Designing a nanobody against a Bacillus 3D domain protein

The target is a 3D domain-containing protein from the Bacillus cereus group, possibly one domain of it: MAKAKEEEKAKEIAKAKEEEKAKEVSKNNIQSAKRELTVVATAYTADPSENGTYGGRVLTAMGHDLTANPNMRIIAVDPKVIPLGSKVWVEGYGEAIAGDTGSAIKGNRIDVLMGSKSKAMNWGRQTVKVKIL

The starting binder is a 122-residue nanobody: QVQLQESGGGSVQAGGSLKLSCAASGRIDSNDAWGWFRQAPGQDREFVATISSVGVTFYADSVKGRFTISRDNAKNTGYLQMNSLKPEDTAVYYCAAGLVLLLTRRENYDYWGQGTQVTVSS

The predicted pose of the binder on its target:
Amino acid sequence: MAKAKEEEKAKEIAKAKEEEKAKEVSKNNIQSAKRELTVVATAYTADPSENGTYGGRVLTAMGHDLTANPNMRIIAVDPKVIPLGSKVWVEGYGEAIAGDTGSAIKGNRIDVLMGSKSKAMNWGRQTVKVKIL
Amino acid sequence: QVQLQESGGGSVQAGGSLKLSCAASGRIDSNDAWGWFRQAPGQDREFVATISSVGVTFYADSVKGRFTISRDNAKNTGYLQMNSLKPEDTAVYYCAAGLVLLLTRRENYDYWGQGTQVTVSS
């Protein structure tokens, strides 16, 4: 009884410490960002019924398999402004990979990947900060 | 502004090989993807293969293991090597390229060639 309660308390403390470390790492990465820009951001979906008819597989321009990784945070970018493969922080969206493109995504413009049409509609069109990490 | 031209099509017996080339007349951005699509009579245009700007490839299941897509950025050219050809591969083959949102969707490619006929006899 005392051993089991002590073990449960130790596990709870370890979990809290790991959560605090993760928050600090994320904060440090954002504060140490080398470049910052302001962009107009819209949203898109990777819904297979709308975006890819072949095998239901949906791939970003860099080849990320969104069918296998449905919760990836991806943005579409102008690669001349934000290089493909860049790790970024997007205000209101979070940390993401610049992993996609589009002929309409030029200059200080991005498209954020959302998991559903309703989430994409809720994002709308907004002006946000992007930090290149 | 960019024009694509396919070459290398023709007639071949089943089991044979062909290599398609797609030459761009204008500048193709190194960040562009290349794609190959095909259309058989009475069918919709379907995805065949794509290669991303970073060299990641993806193939339709019907051609996987038989077809190989490649690109040469210095020559502004995309390629499709087609081996072990079957009569069901008979189609007009179209190359496509562009800054593509989601690689397998034909509507997201900006530039298209006029197509080249591939005919595979049994």
């Amino acid at each position: 009884m005392a051993k089991a309660k002590e073990e449960e308390k130790a596990k709870e403390i370890a979990k809290a410490k790991e959560e605090e470390k993760a928050k600090e790492v994320s904060k440090n990465n954002i504060q140490s960002a080398k470049r910052e820009l302001t962009v107009v951001a819209t949203a898109y979906t990777a819904d297979p019924s709308e975006n890819g008819t072949y095998g239901g597989r949906v791939l970003t321009a860099m080849g990320h398999d969104l069918t296998a990784n449905p919760n990836m945070r991806i943005i579409a970018v102008d690669p001349k402004v934000i290089p493909l493969g860049s790790k970024v922080w997007v205000e209101g969206y979070g940390e993401a990979i610049a992993g996609d493109t589009g002929s309409a995504i030029k200059g200080n413009r991005i498209d954020v990947l959302m998991g559903s049409k309703s989430k994409a509609m809720n994002w709308g069109r907004q002006t946000v900060k992007v930090k290149i990490l | 502004q960019v024009q694509l031209q396919e070459s290398g099509g023709g007639s071949v017996q089943a089991g044979g090989s062909l290599k398609l080339s797609c030459a761009a007349s204008g500048r193709i951005d190194s960040n562009d993807a290349w794609g190959w699509f095909r259309q058989a009579p009475g069918q919709d245009r379907e995805f065949v293969a794509t290669i991303s700007s970073v060299g990641v490839t993806f193939y339709a299941d019907s051609v996987k293991g038989r077809f190989t897509i490649s690109r040469d950025n210095a020559k502004n050219t995309g390629y499709l090597q087609m081996n072990s050809l079957k009569p069901e591969d008979t189609a007009v083959y179209y190359c496509a390229a562009g800054l593509v949102l989601l690689l397998t969707r034909r509507e997201n490619y900006d530039y298209w060639g006029q197509g080249t006929q591939v005919t595979v006899s049994s």

The site consists mostly of target loops, including the stretches from Asn51 to Gly63 and Asp100 to Ser103, with strand residues Tyr44, Ala76 and Asp111. The binder meets it through its three CDR loops and some framework. Numbering is sequential along each chain, not an antibody scheme.

Every structure and binding outcome here is computed; none has been measured. Each variant is made from, and compared with, the best design so far, called the incumbent. All substitutions are in the binder.

1. What does p.Leu102Ser do in CDR3? The variant is a much poorer predicted binder. Leu102 packs against target Tyr44, Asn51 and Val58, and its backbone hydrogen-bonds to target Asp100. With serine, no reliable binding mode emerges, probably because a small polar side chain cannot replace that greasy packing.

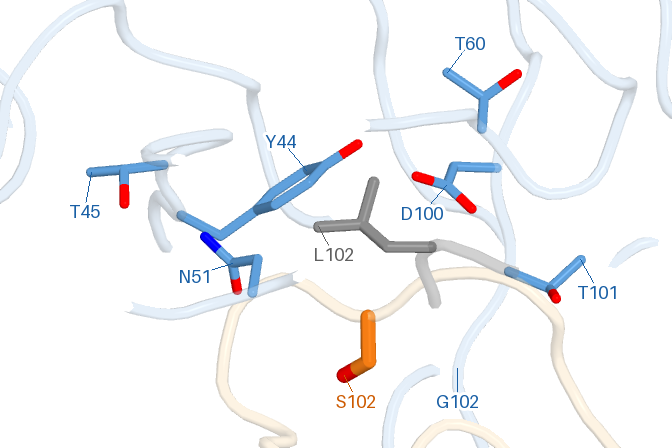
Close-up of p.Leu102Ser overlaid on the incumbent's pose near target Tyr44, Asn51 and Asp100, with the old side chain gray, the new one orange and target residues blue. These views use one predicted model apiece and draw its polar contacts as dashes; only those that persist from model to model count as bonds in the text.

2. How does p.Phe58Tyr fare in CDR2? It comes out ahead in the prediction and becomes the incumbent. The ring keeps its contacts with target Arg57 and Leu59 and trades Tyr54 for Gly55, whose backbone it now hydrogen-bonds. The added hydroxyl plausibly helps, though the binder's contacts with target Tyr54 also rearrange elsewhere.

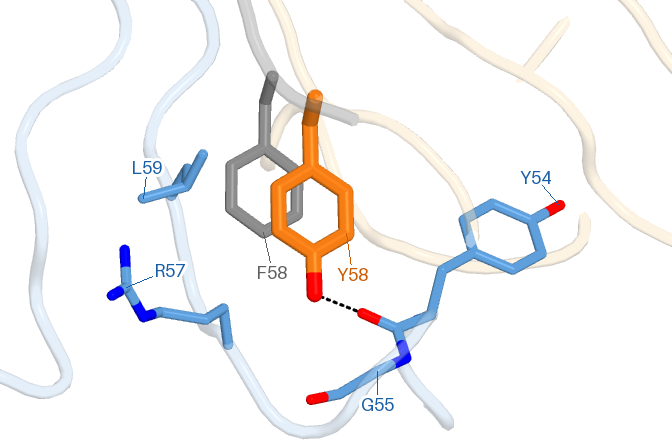
Close-up of p.Phe58Tyr with target Tyr54, Gly55, Arg57 and Leu59.

3. What comes of p.Val56Ser/p.Arg105Thr/p.Asp110His? The combination is expected to hurt badly. In the incumbent, Val56 rests on target Gly63, Arg105 lies against target Asn51, and Asp110 only grazes target Ser103. The variant cannot be placed with confidence. Shorter side chains at 56 and 105 may lose packing, but no single substitution can be blamed.

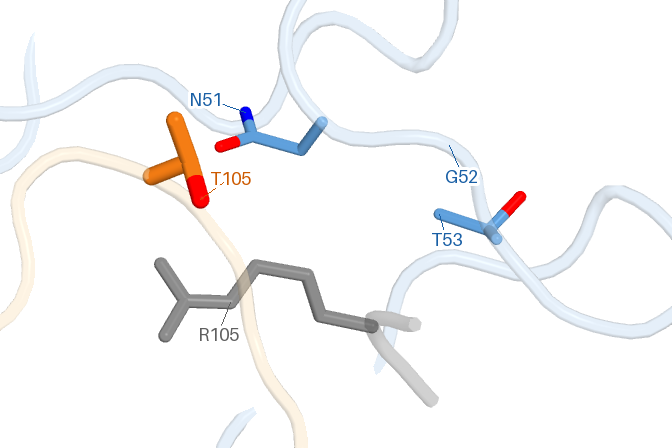
Close-up of p.Arg105Thr overlaid on the incumbent's pose, with target Asn51, Gly52 and Thr53.

4. What is the effect of p.Arg106Pro in CDR3? It is predicted to be strongly deleterious. Arg106 lies along target Gly52, Thr53 and Tyr54, hydrogen-bonding to the backbone of the first two. Proline, which has neither a backbone NH nor a polar side chain, keeps only the Tyr54 contact. The lost bonds likely outweigh the packing gained elsewhere.

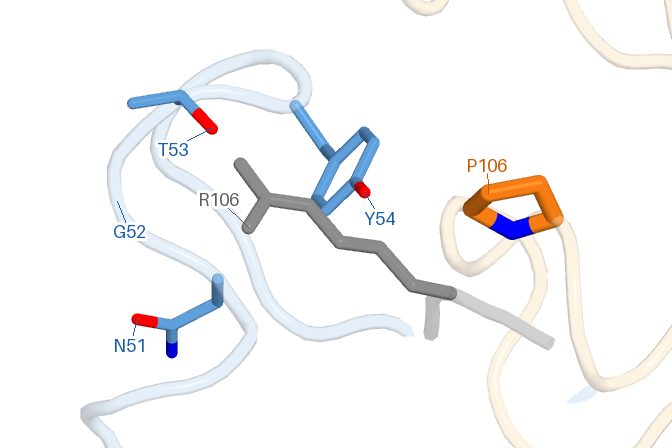
Close-up of p.Arg106Pro with target Asn51, Gly52, Thr53 and Tyr54.

5. And p.Leu101Lys/p.Arg105Ile/p.Arg106Pro? This variant is expected to be a stronger binder, and all three substitutions carry forward. Leu101 packs on target Tyr44, Asp100 and Thr101; lysine keeps the Tyr44 contact and forms a salt bridge with target Asp111. Ile105 meets target Asn51 as arginine does, Pro106 again touches only target Tyr54, and binder Tyr58 loses its hydrogen bond. Since proline alone is costly, the gain presumably depends on Lys101, Ile105 or both. The salt bridge is an attractive explanation, but it is not tested separately.

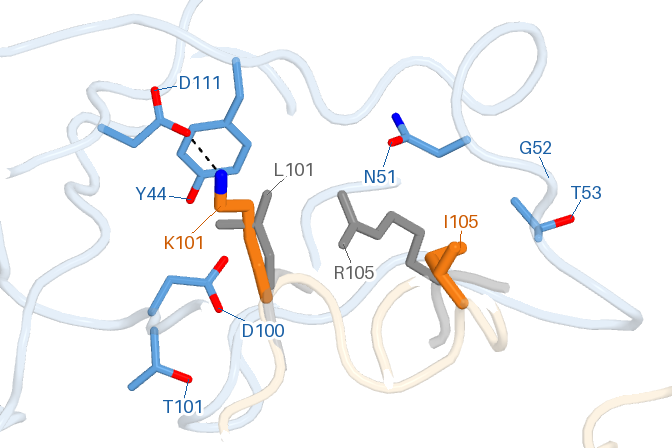
Close-up of p.Leu101Lys/p.Arg105Ile with target Tyr44, Asn51, Asp100 and Asp111.

6. Where does p.Asp29Ser/p.Leu103Glu/p.Asp110Glu land? It falls far behind in the prediction. In the incumbent, Asp29 of CDR1 pairs with target Lys80, Asp110 hydrogen-bonds to target Ser103, and Leu103 packs on target Thr60 and Ala61 while bonding backbone to backbone with Leu59. The variant's position is uncertain. A charge against that uncharged patch is one possible cause among three.

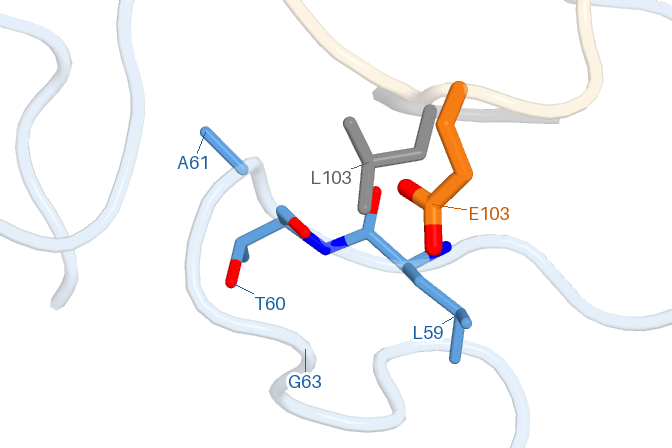
Close-up of p.Leu103Glu overlaid on the incumbent's pose, with target Leu59, Thr60 and Ala61.

7. What happens with p.Ser53Tyr/p.Ile105Pro? A much weaker binder is expected. Ser53 in CDR2 brushes target Leu84, and Ile105 sits against target Asn51. The new contacts cannot be read reliably. Tyrosine may crowd the interface, or a second consecutive proline may distort CDR3.

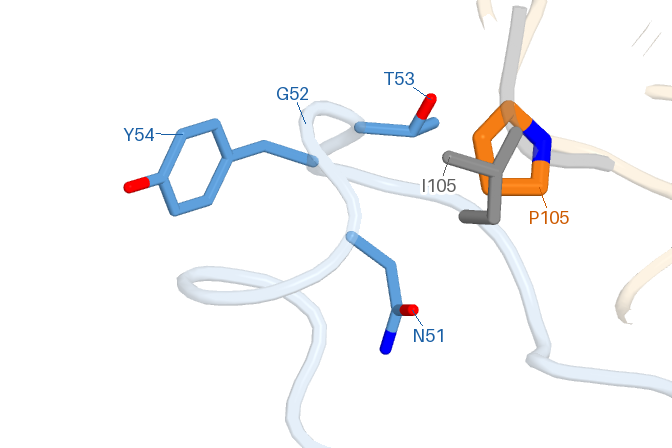
Close-up of p.Ile105Pro with target Asn51, Gly52, Thr53 and Tyr54.

8. How does p.Ser52Arg/p.Thr104Arg/p.Pro106Asn compare? It is a far poorer predicted binder. Ser52 lightly touches target Ala61, Thr104 hydrogen-bonds to the backbone of target Arg57, and Pro106 leans on target Tyr54. No dependable complex is modelled, perhaps because two long, charged arginines replace small residues close to the target.

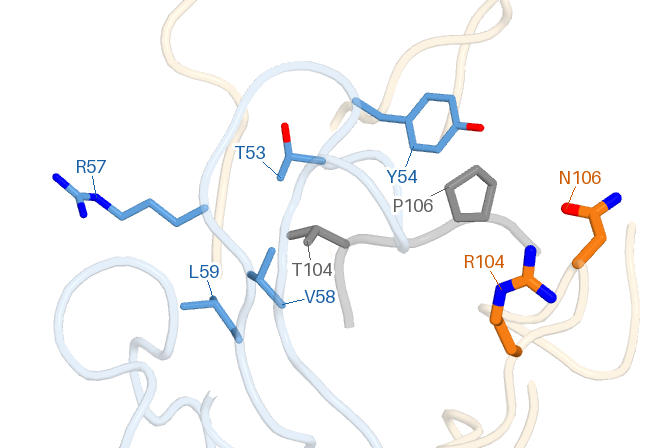
Close-up of p.Thr104Arg/p.Pro106Asn overlaid on the incumbent's pose, with target Tyr54, Arg57 and Leu59.

9. What about p.Ser53Ala/p.Val100Ile/p.Asp110Phe? These are expected to hurt considerably, leaving the binding mode unresolved. In the incumbent, Ser53 is near target Leu84, the backbone of Val100 bonds to target Thr101, and Asp110 bonds to target Ser103. Phenylalanine cannot make that side-chain hydrogen bond, although its share of the loss is unknown.

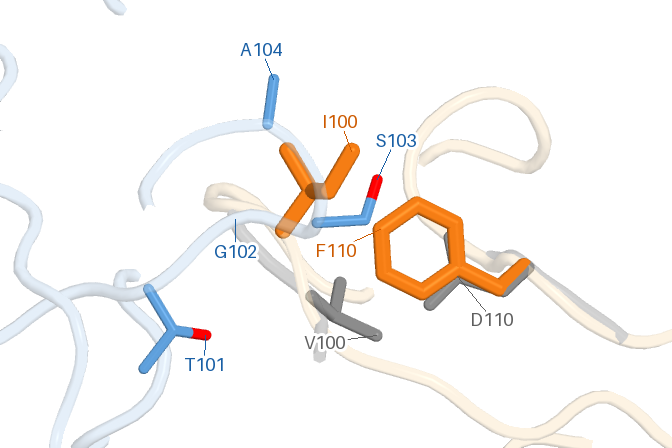
Close-up of p.Val100Ile/p.Asp110Phe overlaid on the incumbent's pose, with target Thr101, Gly102 and Ser103.

10. What follows from p.Ser53Gly/p.Leu102Pro/p.Leu103Arg? The set is predicted to be highly deleterious. Besides trimming Ser53, it removes the leucines that pack on target Tyr44, Asn51 and Val58 and on target Thr60 and Ala61. The model finds no convincing placement. Proline may disrupt the backbone bond to target Asp100, and arginine may suit the uncharged patch poorly.

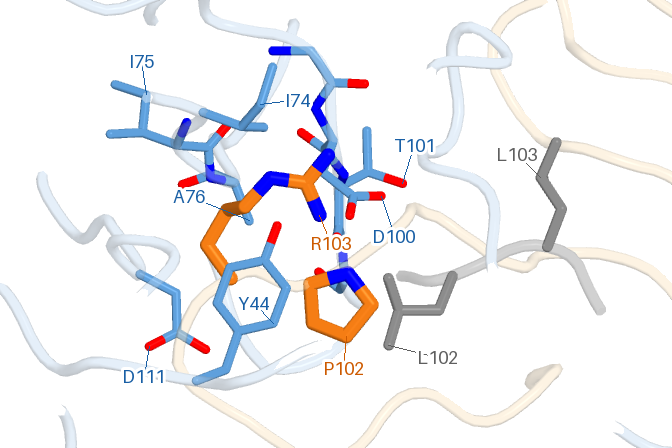
Close-up of p.Leu102Pro/p.Leu103Arg overlaid on the incumbent's pose, with target Tyr44, Ala76, Asp100 and Asp111.

11. How does p.Ala33Gly/p.Gly55Asp/p.Lys101Ile perform? It comes out well behind in the prediction. Binder positions 33 and 55 have no stable target contact before or after. Ile101 keeps the packing on target Tyr44 and adds Gly102, but loses the salt bridge to Asp111. That loss is the likeliest cause, though the other substitutions could alter loop shape.

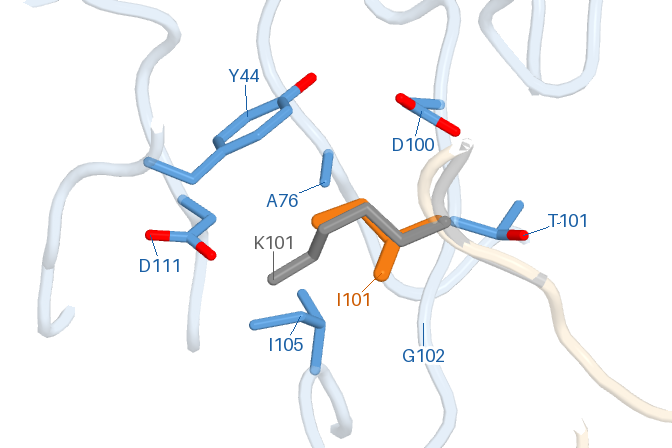
Close-up of p.Lys101Ile with target Tyr44, Gly102 and Asp111.

12. What does p.Tyr58Asp/p.Lys101Asn bring? The variant is expected to be a far weaker binder. It gives up the ring lying on target Arg57 and Leu59 and the positive charge paired with target Asp111. No trustworthy arrangement results, and either loss could be responsible.

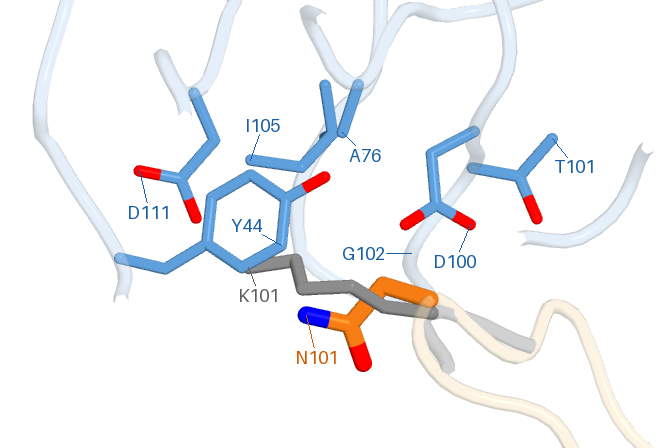
Close-up of p.Lys101Asn with target Tyr44, Asp100 and Asp111.

13. What does p.Val100Ile do on its own? It is predicted to be sharply deleterious. Valine and isoleucine make the same backbone hydrogen bond to target Thr101, so the contacts do not explain the drop. This substitution could itself account for the outcome of variant 9.

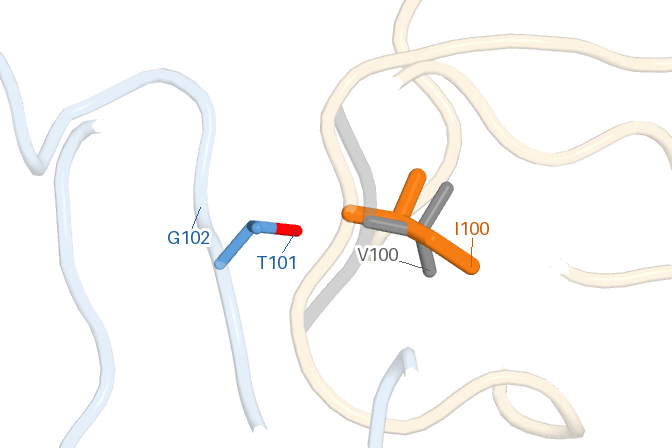
Close-up of p.Val100Ile with target Thr101 and Gly102.

14. How does p.Asp32Tyr/p.Leu103Ile turn out? It is a better predicted binder and takes over as the incumbent. Position 32 in CDR1 has no lasting target contact with either residue. Ile103 retains leucine's backbone bond to target Leu59 and its packing on Thr60 and Ala61, and now packs on Leu59 too. Binder Asn31 gains target Leu84 and binder Ser52 gains target Met62, while the salt bridge from binder Asp29 to target Lys80 disappears. The branched side chain may fit more snugly, but the credit belongs to the pair.

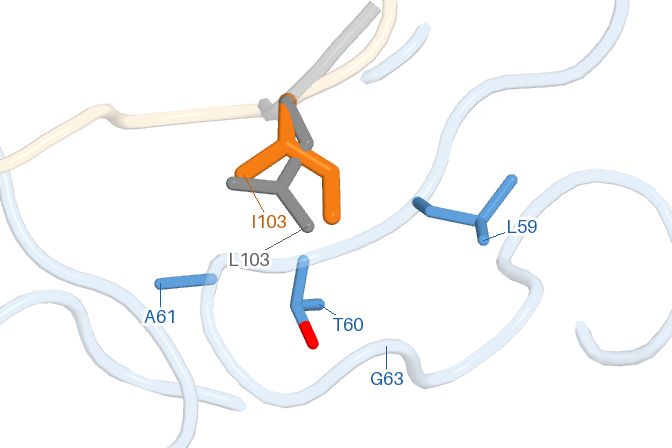
Close-up of p.Leu103Ile with target Leu59, Thr60 and Ala61.

15. What is the result of p.Tyr58Lys/p.Leu102Phe/p.Glu107Tyr? Together they are expected to hurt greatly. In the incumbent, Tyr58 covers target Arg57 and Leu59, Leu102 nestles against target Tyr44 and Val58, and Glu107 packs on target Gly52 and hydrogen-bonds to Thr53. The variant has no well-defined fit. Lysine might repel target Arg57, phenylalanine might be too large, or tyrosine might forfeit the Thr53 bonds.

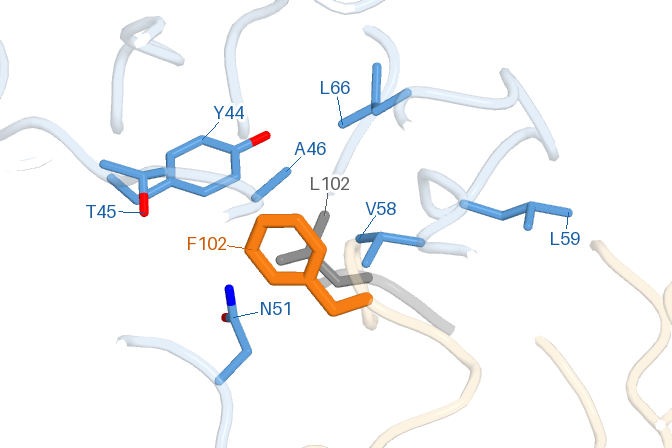
Close-up of p.Leu102Phe overlaid on the incumbent's pose, with target Tyr44, Asn51 and Val58.

16. What does p.Thr104Trp do in CDR3? It makes a much poorer predicted binder. Thr104 packs on target Tyr54 and hydrogen-bonds to the backbone of target Arg57. With tryptophan the model cannot settle on a complex, suggesting that this spot needs a small side chain, which also fits variant 8.

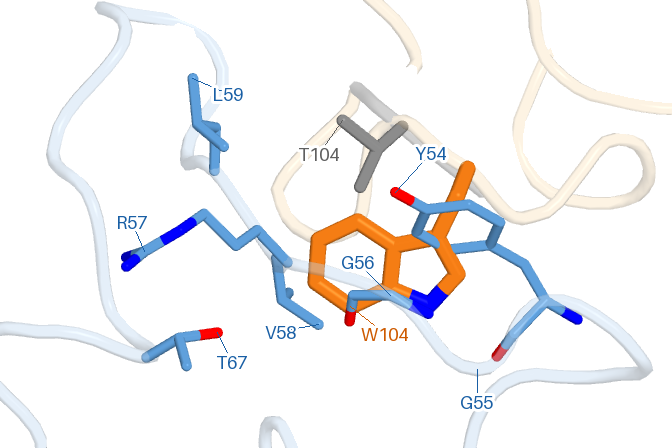
Close-up of p.Thr104Trp overlaid on the incumbent's pose, with target Tyr54, Arg57 and Leu59.

The best design overall is variant 14, carrying p.Asp32Tyr/p.Phe58Tyr/p.Leu101Lys/p.Leu103Ile/p.Arg105Ile/p.Arg106Pro. Its interface is modelled with confidence, and it is expected to be a far stronger binder than the starting nanobody.

Its sequence is: QVQLQESGGGSVQAGGSLKLSCAASGRIDSNYAWGWFRQAPGQDREFVATISSVGVTYYADSVKGRFTISRDNAKNTGYLQMNSLKPEDTAVYYCAAGLVKLITIPENYDYWGQGTQVTVSS

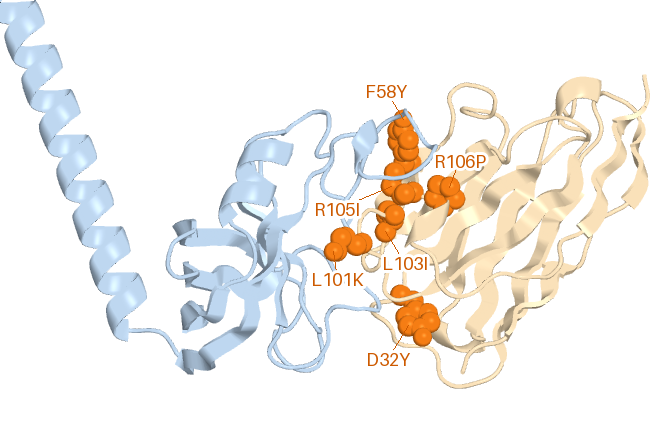
The whole final complex, with the target pale blue, the binder pale orange and the side chains that differ from the start as orange spheres.

The predictions favor an interface carried by binder residues 99 to 107 of CDR3, with backbone hydrogen bonds to target Leu59, Asp100, Thr101 and Ser103. The preferred binder has valine at 100, lysine at 101 to reach target Asp111, and leucine at 102 against target Tyr44 and Val58. It has a branched hydrophobic residue at 103 over target Leu59 to Ala61, and a small polar threonine at 104. In CDR2, tyrosine at 58 suits target Arg57 and Leu59.

The predictions disfavor serine at binder position 102, isoleucine at 100, tryptophan at 104, and proline at 106 without its accompanying substitutions. On the weaker evidence of combined substitutions, they also argue against a charge at 103, removing the ring at 58, or giving up the lysine at 101.